# A nanobody interface with a plant B3 domain

The starting design was a nanobody (VHH) that lay with all three CDRs and part of its framework against a TF-B3 domain-containing protein from Malpighiales, possibly one domain of a longer chain. None of these binders was made or assayed; the structures and binding effects are all predictions.

Target sequence: MEQIQLFTKQLSRTDVLYALSVPSNALQYFIIPEGAHSVEFEAVDLTGFTWRFRLSTRSTGRYPKPVILQSSWHRFVEQKGLIPNDRVMFFLDHDEENGIRCRVRAQRKIMRLFGYDFWVDVQDLHFYDV

Starting nanobody: EVQLVESGGGVVQPGGSLRLSCAASGFTLSRYLMYWYRQAAGIERELIARITPNGSTDYVDSVKGRFTISRDNSENTMYLQMNSLRAEDTGLYYCAKGNIISASSNNQYIWGQGTLVTVSS

Modelled complex:
Amino acid sequence: MEQIQLFTKQLSRTDVLYALSVPSNALQYFIIPEGAHSVEFEAVDLTGFTWRFRLSTRSTGRYPKPVILQSSWHRFVEQKGLIPNDRVMFFLDHDEENGIRCRVRAQRKIMRLFGYDFWVDVQDLHFYDV
Amino acid sequence: EVQLVESGGGVVQPGGSLRLSCAASGFTLSRYLMYWYRQAAGIERELIARITPNGSTDYVDSVKGRFTISRDNSENTMYLQMNSLRAEDTGLYYCAKGNIISASSNNQYIWGQGTLVTVSS
Repeated sequence: MEQIQLFTKQLSRTDVLYALSVPSNALQYFIIPEGAHSVEFEAVDLTGFTWRFRLSTRSTGRYPKPVILQSSWHRFVEQKGLIPNDRVMFFLDHDEENGIRCRVRAQRKIMRLFGYDFWVDVQDLHFYDV
Repeated sequence: EVQLVESGGGVVQPGGSLRLSCAASGFTLSRYLMYWYRQAAGIERELIARITPNGSTDYVDSVKGRFTISRDNSENTMYLQMNSLRAEDTGLYYCAKGNIISASSNNQYIWGQGTLVTVSS
């Protein structure tokens, strides 16, 4: 059974500095409690570390635009050293019996060749935070 | 209370067809990842088909092209249309309510009791 891709996003400057904007079609995979406008969720990265994020649907525009709130997102940005044009992928994984796990993966473009972009996983070298 | 009740199993000859039903109560079926599993005697449950809230479907290779998952949201019911049945399709068929992304404590599936499908000549 194939993985379900929640979304993949090449990060804008705004995504790196503030909240991560999320495509609206990813909302189908989230339960937001009745009367609420946000939900916390966990995602596990390639190192096995569990990140907690808060997805919010509250918006002040004509159309609600879901975001992963800056406070939870910025810890991930700092730990991975993310920069504009890095990409982040959120997906569901069936690697455990009886369950689905949300995963997060971050990649950096290292080159463009013959019209193709080549991506590597962002190395986590920040586990010794000061 | 969340419940799933499968029906439609029976005995069929090879090459025959069956349609299984999974009636859901206590939740809105179309809000969740929904699955069909099967279990042959002495074997672990096998995931065979999935439908997403947006209606996208996926199948394991062994049933692709023969089985079709669908749902009727007005009846809160999911279906599995099984065509070109083979002896190896014999087993107990379960529907499952899958996890969706919410609080971390919701990673557990909810299962029905199963419906028996026997394909014999």

Numbering is sequential along each chain and follows no antibody scheme. In CDR3, binder I100 and I101 lay along target Y29, F30 and I31, while binder Y109 rested on target N98, G99 and I100. In CDR2, P53 and N54 met target Q28, and R50 and D58 sat against the target's N-terminus, joined by framework L47. CDR1 placed Y32 on target I31 and L33 on target I4. Each round began from the best design so far, the parent sequence.

## CDR3 and CDR2 along target residues 28 to 31

The first round combined I101P and S102G. Binder I101 had made main-chain hydrogen bonds with target Y29 and I31 and nestled against target F30, F41, L92 and C102, while S102 touched target I31. The variant was predicted to bind more weakly and was set aside. It could not be placed reliably on the target. Proline lacks an amide hydrogen and glycine loosens a loop, so either could have disturbed the backbone pairing.

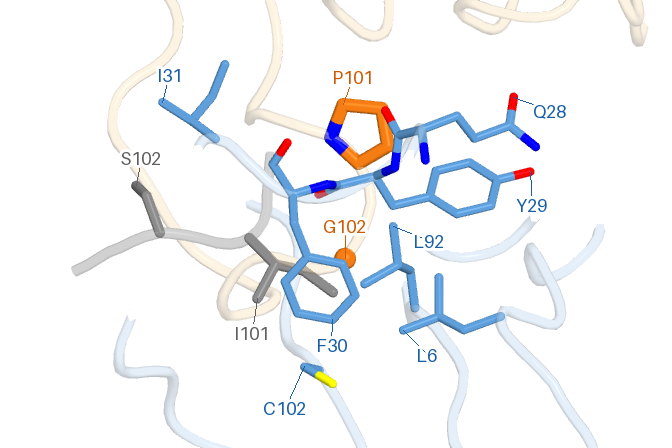
I101P and S102G laid onto the parent's pose near target Y29, F30, I31 and L92, with old side chains gray, new ones orange and target residues blue. Throughout, dashed lines are the polar contacts of just the one model drawn; only those that persist from model to model count as bonds in the text.

Next came P53L, at a CDR2 proline that leaned on target Q28. Predicted binding was weaker, so the starting design remained the parent sequence. No dependable pose emerged, but the proline ring may have held the turn in a shape that leucine could not maintain.

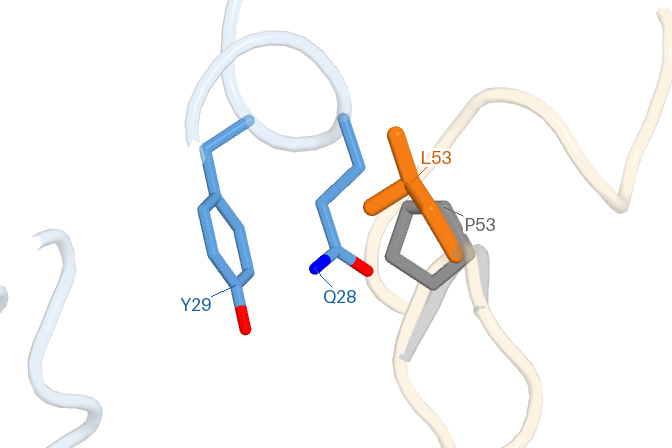
P53L superposed on the parent's pose, beside target Q28 and Y29.

Round three made I100L and I101L, changing both binder isoleucines that lay along target Y29, F30 and I31. This variant was predicted to bind far more tightly and became the parent sequence. L100 kept the same neighbours, and L101 kept the backbone bonds and the packing against target F30, L92 and C102, though not F41. Framework W111 also reached target E96. Moving the side-chain branch away from the backbone probably eased the fit, but neither substitution can be credited alone.

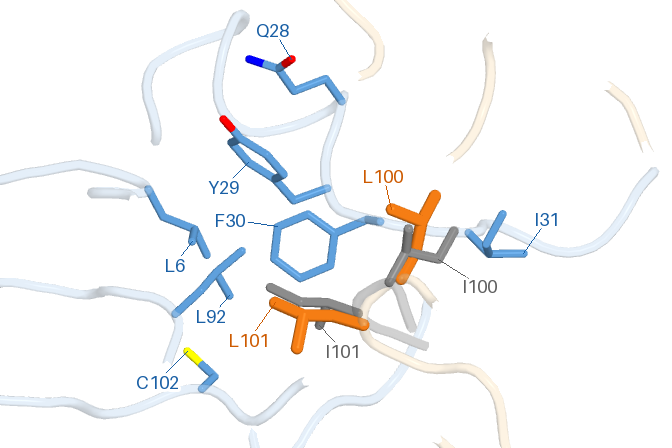
I100L and I101L among target Y29, F30, I31, L92 and C102.

N54Q and N99W were then tried together. Binder N54 had rested on target Q28, with a hydrogen bond involving the backbone, and N99 had only grazed target I100. Predicted binding was much weaker, and both substitutions were dropped. Without a trustworthy pose, a disturbed CDR2 turn and crowding by tryptophan were both plausible explanations.

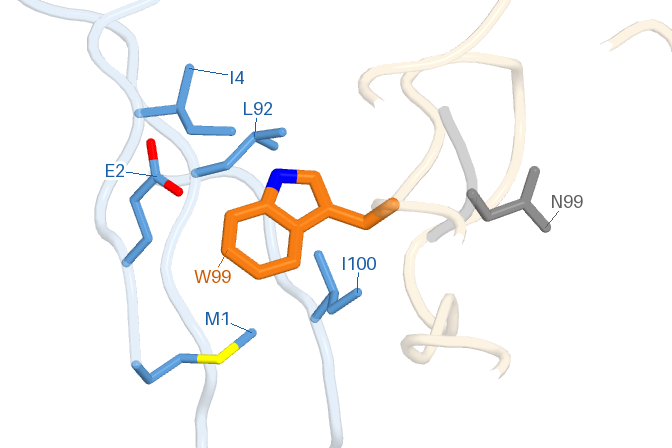
N99W with target M1, I4, L92 and I100.

In round five, T52L replaced a binder threonine that hydrogen-bonded to target Q28. The variant was predicted to bind far worse and was discarded. Its position on the target was uncertain. Leucine has no hydroxyl to make that bond, and it may also have been too large for the space.

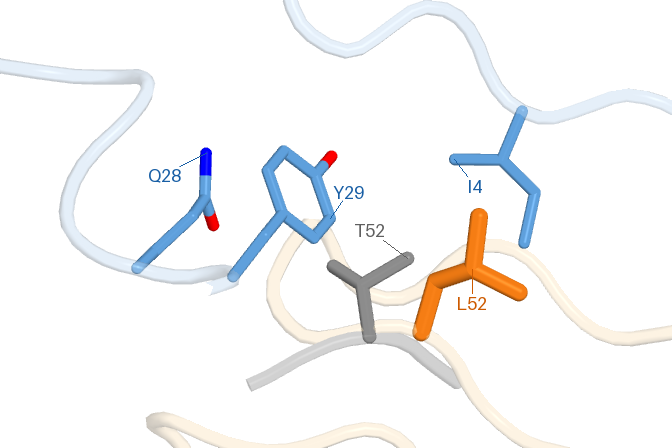
T52L near target I4, Q28 and Y29.

Round six took N54Q alone, lengthening the binder side chain that lay against target Q28. It was predicted to diminish binding greatly and was not kept. Again the complex had no well-defined arrangement. Asparagine adopts turn conformations that glutamine favors less, which may explain why one extra methylene mattered. This substitution could have accounted for the loss in round four, leaving the effect of N99W unknown.

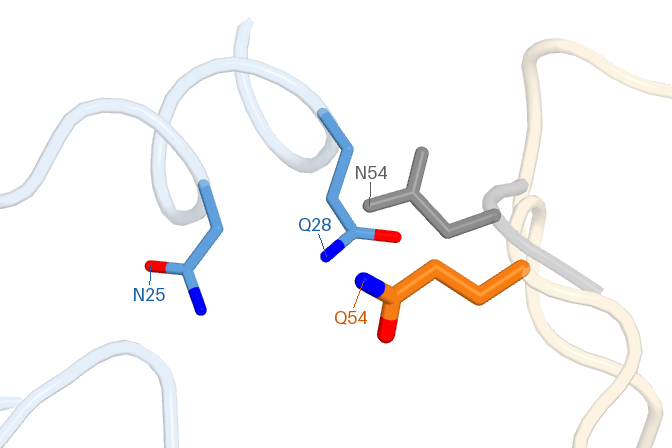
N54Q beside target N25 and Q28.

## CDR2 at the target's N-terminus, and the CDR3 contacts

Y59F removed the hydroxyl from a binder tyrosine that only brushed target M1. Predicted binding was stronger, and F59 joined the two leucines in the parent sequence. The phenylalanine was just as peripheral to target M1, although binder T52 now packed against target Y29. A small settling of CDR2 was possible, but the contacts at position 59 did not explain the gain.

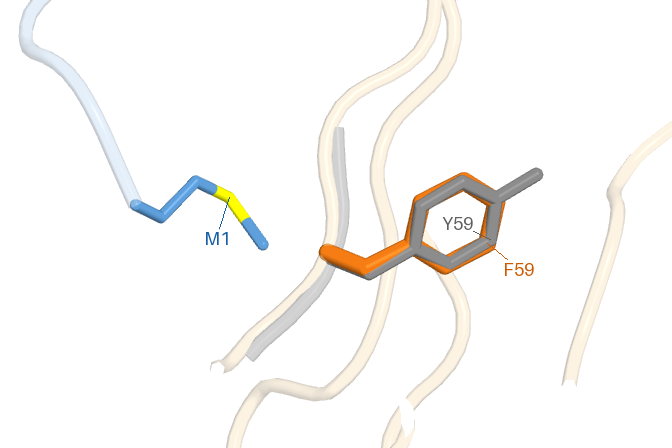
Y59F next to target M1.

Round eight paired T52F with S102G. Binder T52 had bonded to target Q28 and touched Y29, while S102 skimmed target I31, V39 and E40. The pair was predicted to bind worse and was left behind. F52 lay against target I4 and Y29 without the hydrogen bond, and G102 stayed at the margin. Binder L33, Y37 and V60 gained contacts, but D58 lost its bond to the target E2 backbone and Y109 left target D95. The added packing apparently did not repay those losses.

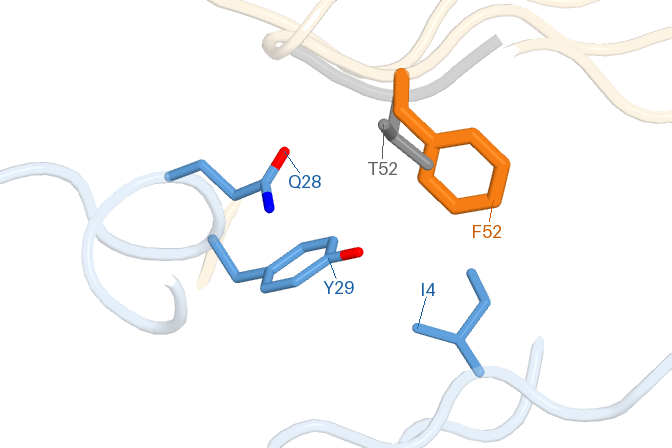
T52F with target I4, Q28 and Y29.

L101R put arginine where the binder's leucine had paired with the target backbone and sat among target F30, L92 and C102. Binding was predicted to be far weaker, so leucine stayed. No convincing pose was found, most likely because this nonpolar pocket offered nothing to offset burying a long, charged side chain.

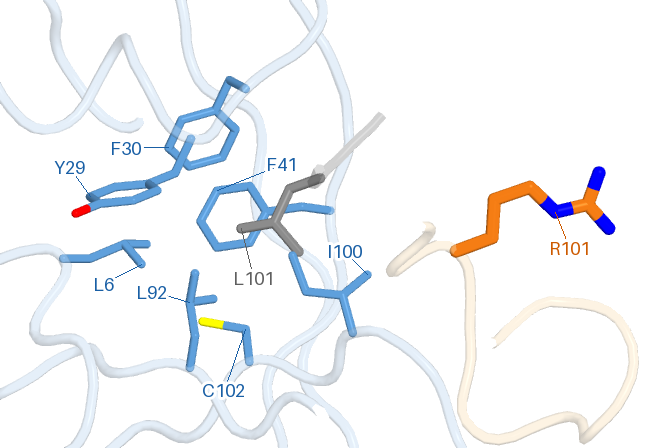
L101R overlaid on the parent's pose, among target F30, F41, L92 and C102.

The tenth round brought D58Y and N99P. Binder D58 had touched target M1 and bonded to the backbone of E2, whereas N99 had little contact beyond a glance at target I100. Together they were predicted to diminish binding sharply, and neither was retained. The binding mode was unresolved. Tyrosine might have disrupted the N-terminal contact, or proline might have bent CDR3.

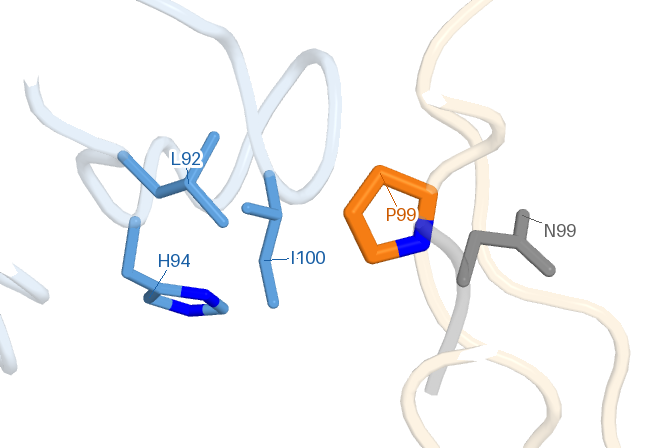
N99P near target L92, H94 and I100.

## CDR3 and target residues 92 to 102

Y109E changed a binder tyrosine that by now hydrogen-bonded to target H94 and lay against D95 and E96. It was predicted to boost binding and entered the parent sequence. E109 both bonded to and packed against target H94. Nearby, binder L33 moved from target I4 to I100, Y37 met target E96 and N99 met target G99, while Y35 lost its bond to target H94. A carboxylate is a good partner for histidine, which may explain the gain despite the acidic target residues close by, though the wider repacking could also have contributed.

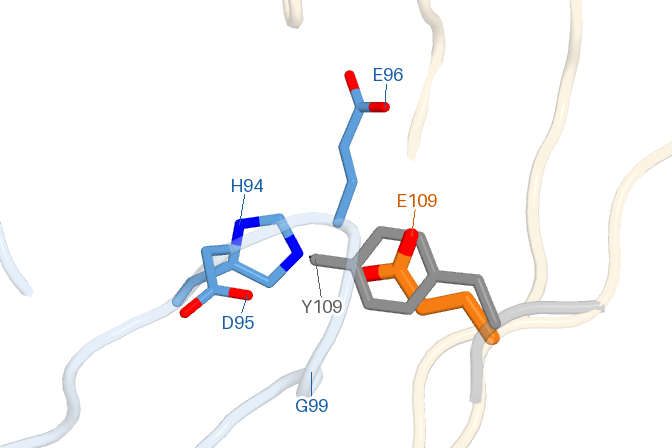
Y109E beside target H94, D95, E96 and G99.

Round twelve combined Y32R with L101Y. Binder Y32 had covered target I31, and L101 had filled the pocket formed by target Y29, F30, L92, I100 and C102. The variant was predicted to bind much more weakly and was dropped. It had no reliable pose. Tyrosine may have been too bulky and polar for the pocket, but the loss of the CDR1 ring could also have been responsible.

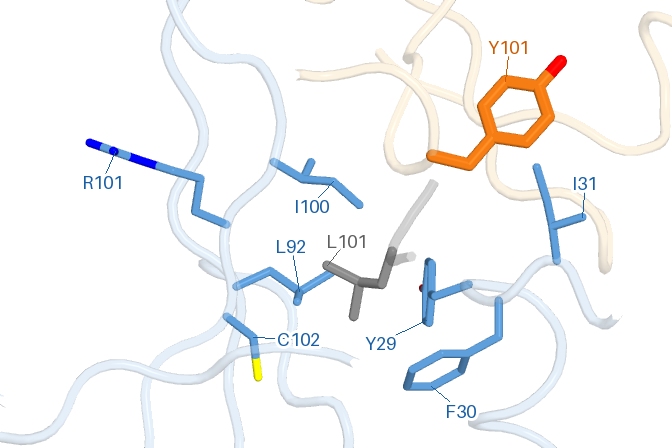
L101Y placed on the parent's pose, with target Y29, F30, L92 and C102.

N99P and L101P followed. Binder N99 now packed against target G99 and I100 and bonded to the latter's backbone, while L101 paired with the main chain of target Y29. Predicted binding was far weaker, leaving the parent sequence unchanged. P99 still touched target I100 and P101 still occupied the pocket, but both hydrogen bonds were gone, as were the contacts of binder Y35 and Y37 with target H94 and E96. This suggested that nonpolar packing alone was not enough to hold CDR3 well.

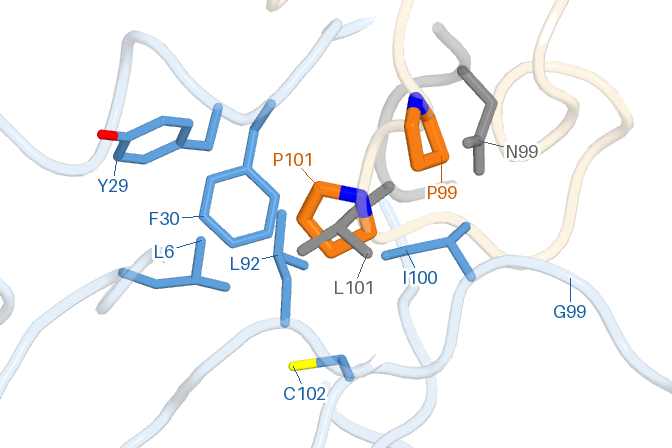
N99P and L101P with target Y29, F30, L92, G99 and I100.

Q108K altered a binder glutamine with no consistent partner on the target. Predicted binding was essentially unchanged, and Q108 remained. The lysine came only fleetingly near target E97, probably too exposed to water for the opposite charges to matter.

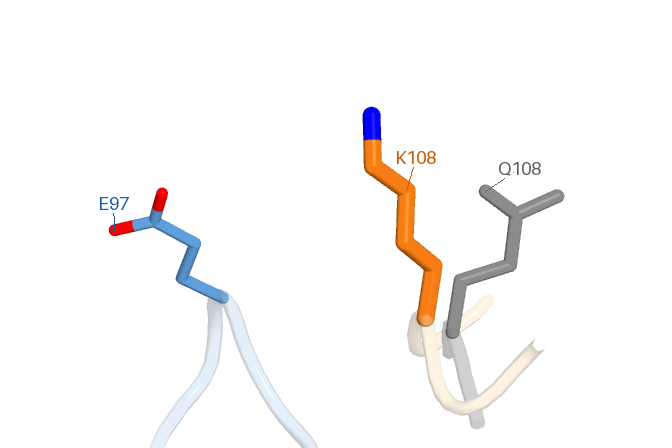
Q108K near target E97.

## CDR2 and its neighbouring loops

In round fifteen, R31L accompanied N54Q. Binder R31 had lain at the edge of target Q28, which N54 engaged directly. The combination was predicted to bind far worse and was set aside. No clear pose was obtained. N54Q had already caused a large predicted loss alone, so all that could be said of R31L was that it did not rescue it.

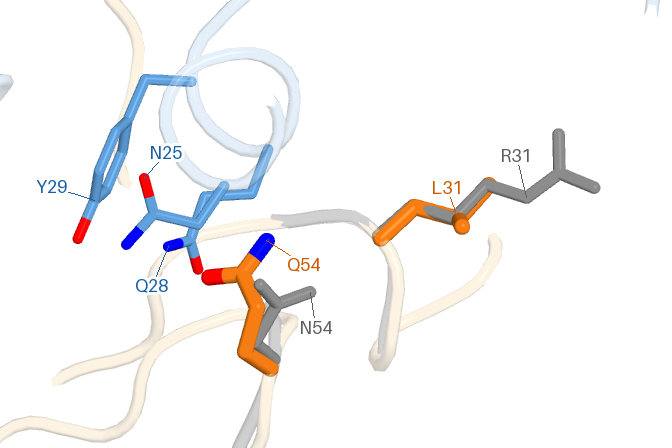
R31L and N54Q laid onto the parent's pose, near target N25, Q28 and Y29.

D58N was then combined with S102G. Binder D58 had contacted target M1 and the backbone of E2, and S102 had lightly touched target V39 and E40. The variant was predicted to bind better, and both substitutions were carried forward. N58 kept the aspartate's contacts and added packing against target E2, while G102 remained marginal. The neutral amide plausibly preserved the hydrogen bond without repelling that glutamate, although a contribution from glycine could not be excluded.

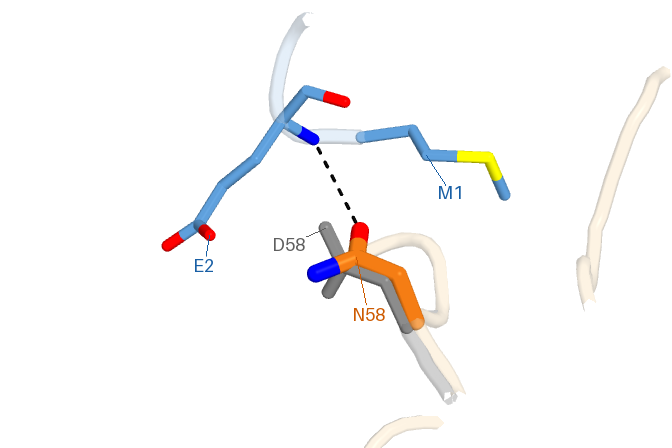
D58N beside target M1 and E2.

Round seventeen made T52F alone in this new parent sequence, where binder T52 still bonded to target Q28 and rested on Y29. Predicted binding was much weaker, so threonine was retained. The ring again reached target I4 and Y29 at the expense of the Q28 bond, and binder N58 lost both its bond and its packing with target E2. As with leucine earlier, a larger nonpolar residue seemed to unsettle the polar contacts of CDR2.

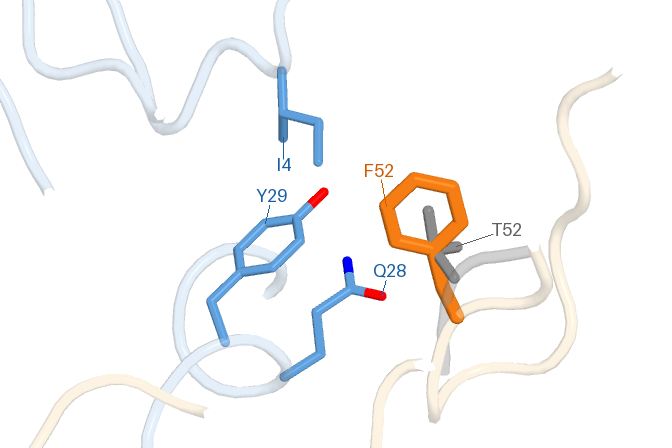
T52F among target I4, Q28 and Y29.

F59Y and L100K came together in round eighteen. Binder F59 had scarcely reached target M1, and L100 had lain across target Y29, F30 and I31. The variant was predicted to bind about as well as the parent sequence, which stayed in place. Y59 remained peripheral, while K100 kept the leucine's packing and added a hydrogen bond to the backbone of target Q28. Binder L33 regained target I4, but T52 lost target Q28 and Y29. Lysine's aliphatic stem probably stood in for leucine, though the two substitutions may have had offsetting effects.

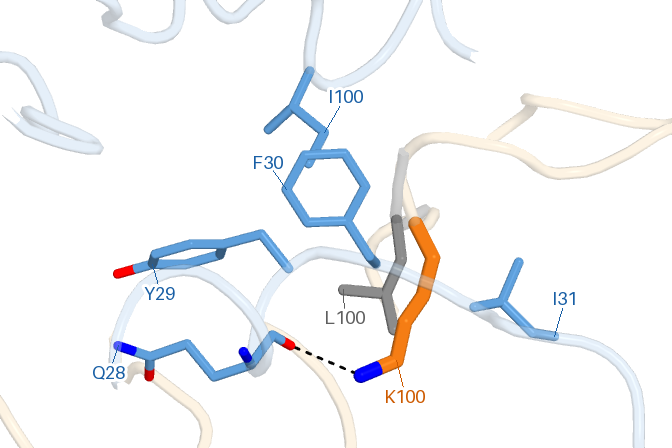
L100K with target Q28, Y29, F30 and I31.

## The whole interface

The best design came from round sixteen and carried D58N, Y59F, I100L, I101L, S102G and Y109E. It was predicted to bind far more tightly than the start, with a confidently modelled interface that included a salt bridge from framework R45 to target E96.

Final nanobody: EVQLVESGGGVVQPGGSLRLSCAASGFTLSRYLMYWYRQAAGIERELIARITPNGSTNFVDSVKGRFTISRDNSENTMYLQMNSLRAEDTGLYYCAKGNLLGASSNNQEIWGQGTLVTVSS

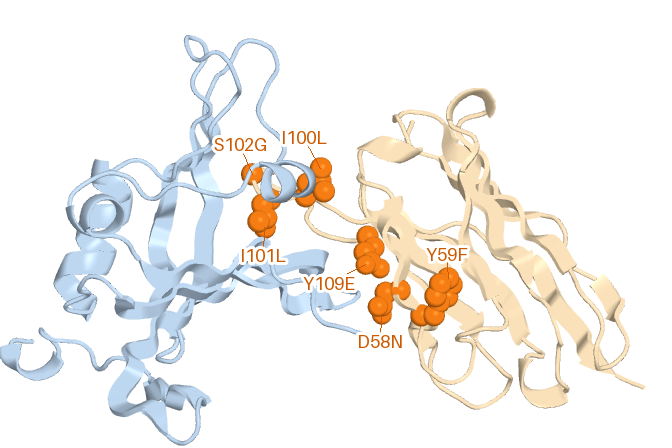
The final complex, with the target pale blue, the binder pale orange and the side chains that differ from the start as orange spheres.

The predictions favored a binder anchored by an aliphatic side chain at position 101, set against target F30, L92 and C102, with its backbone free to pair with target Y29 and I31. Leucines at binder 100 and 101 outperformed the isoleucine pair, and position 100 seemed the more tolerant of charge. Around target Q28, the preference was for the compact binder residues T52, P53 and N54. Glutamate at binder 109 suited target H94, and phenylalanine was favored at binder 59 for no clear structural reason. A neutral amide at binder 58, adopted together with G102, appeared to suit target E2.

The predictions argued against large nonpolar residues at binder 52, leucine at 53, glutamine at 54 and arginine at 101. Variants with proline at 99 or 101, or tyrosine at 101, also fared poorly, though always alongside a second substitution. Overall, the modelled target favored close nonpolar packing that left the surrounding hydrogen bonds from CDR2 and CDR3 intact.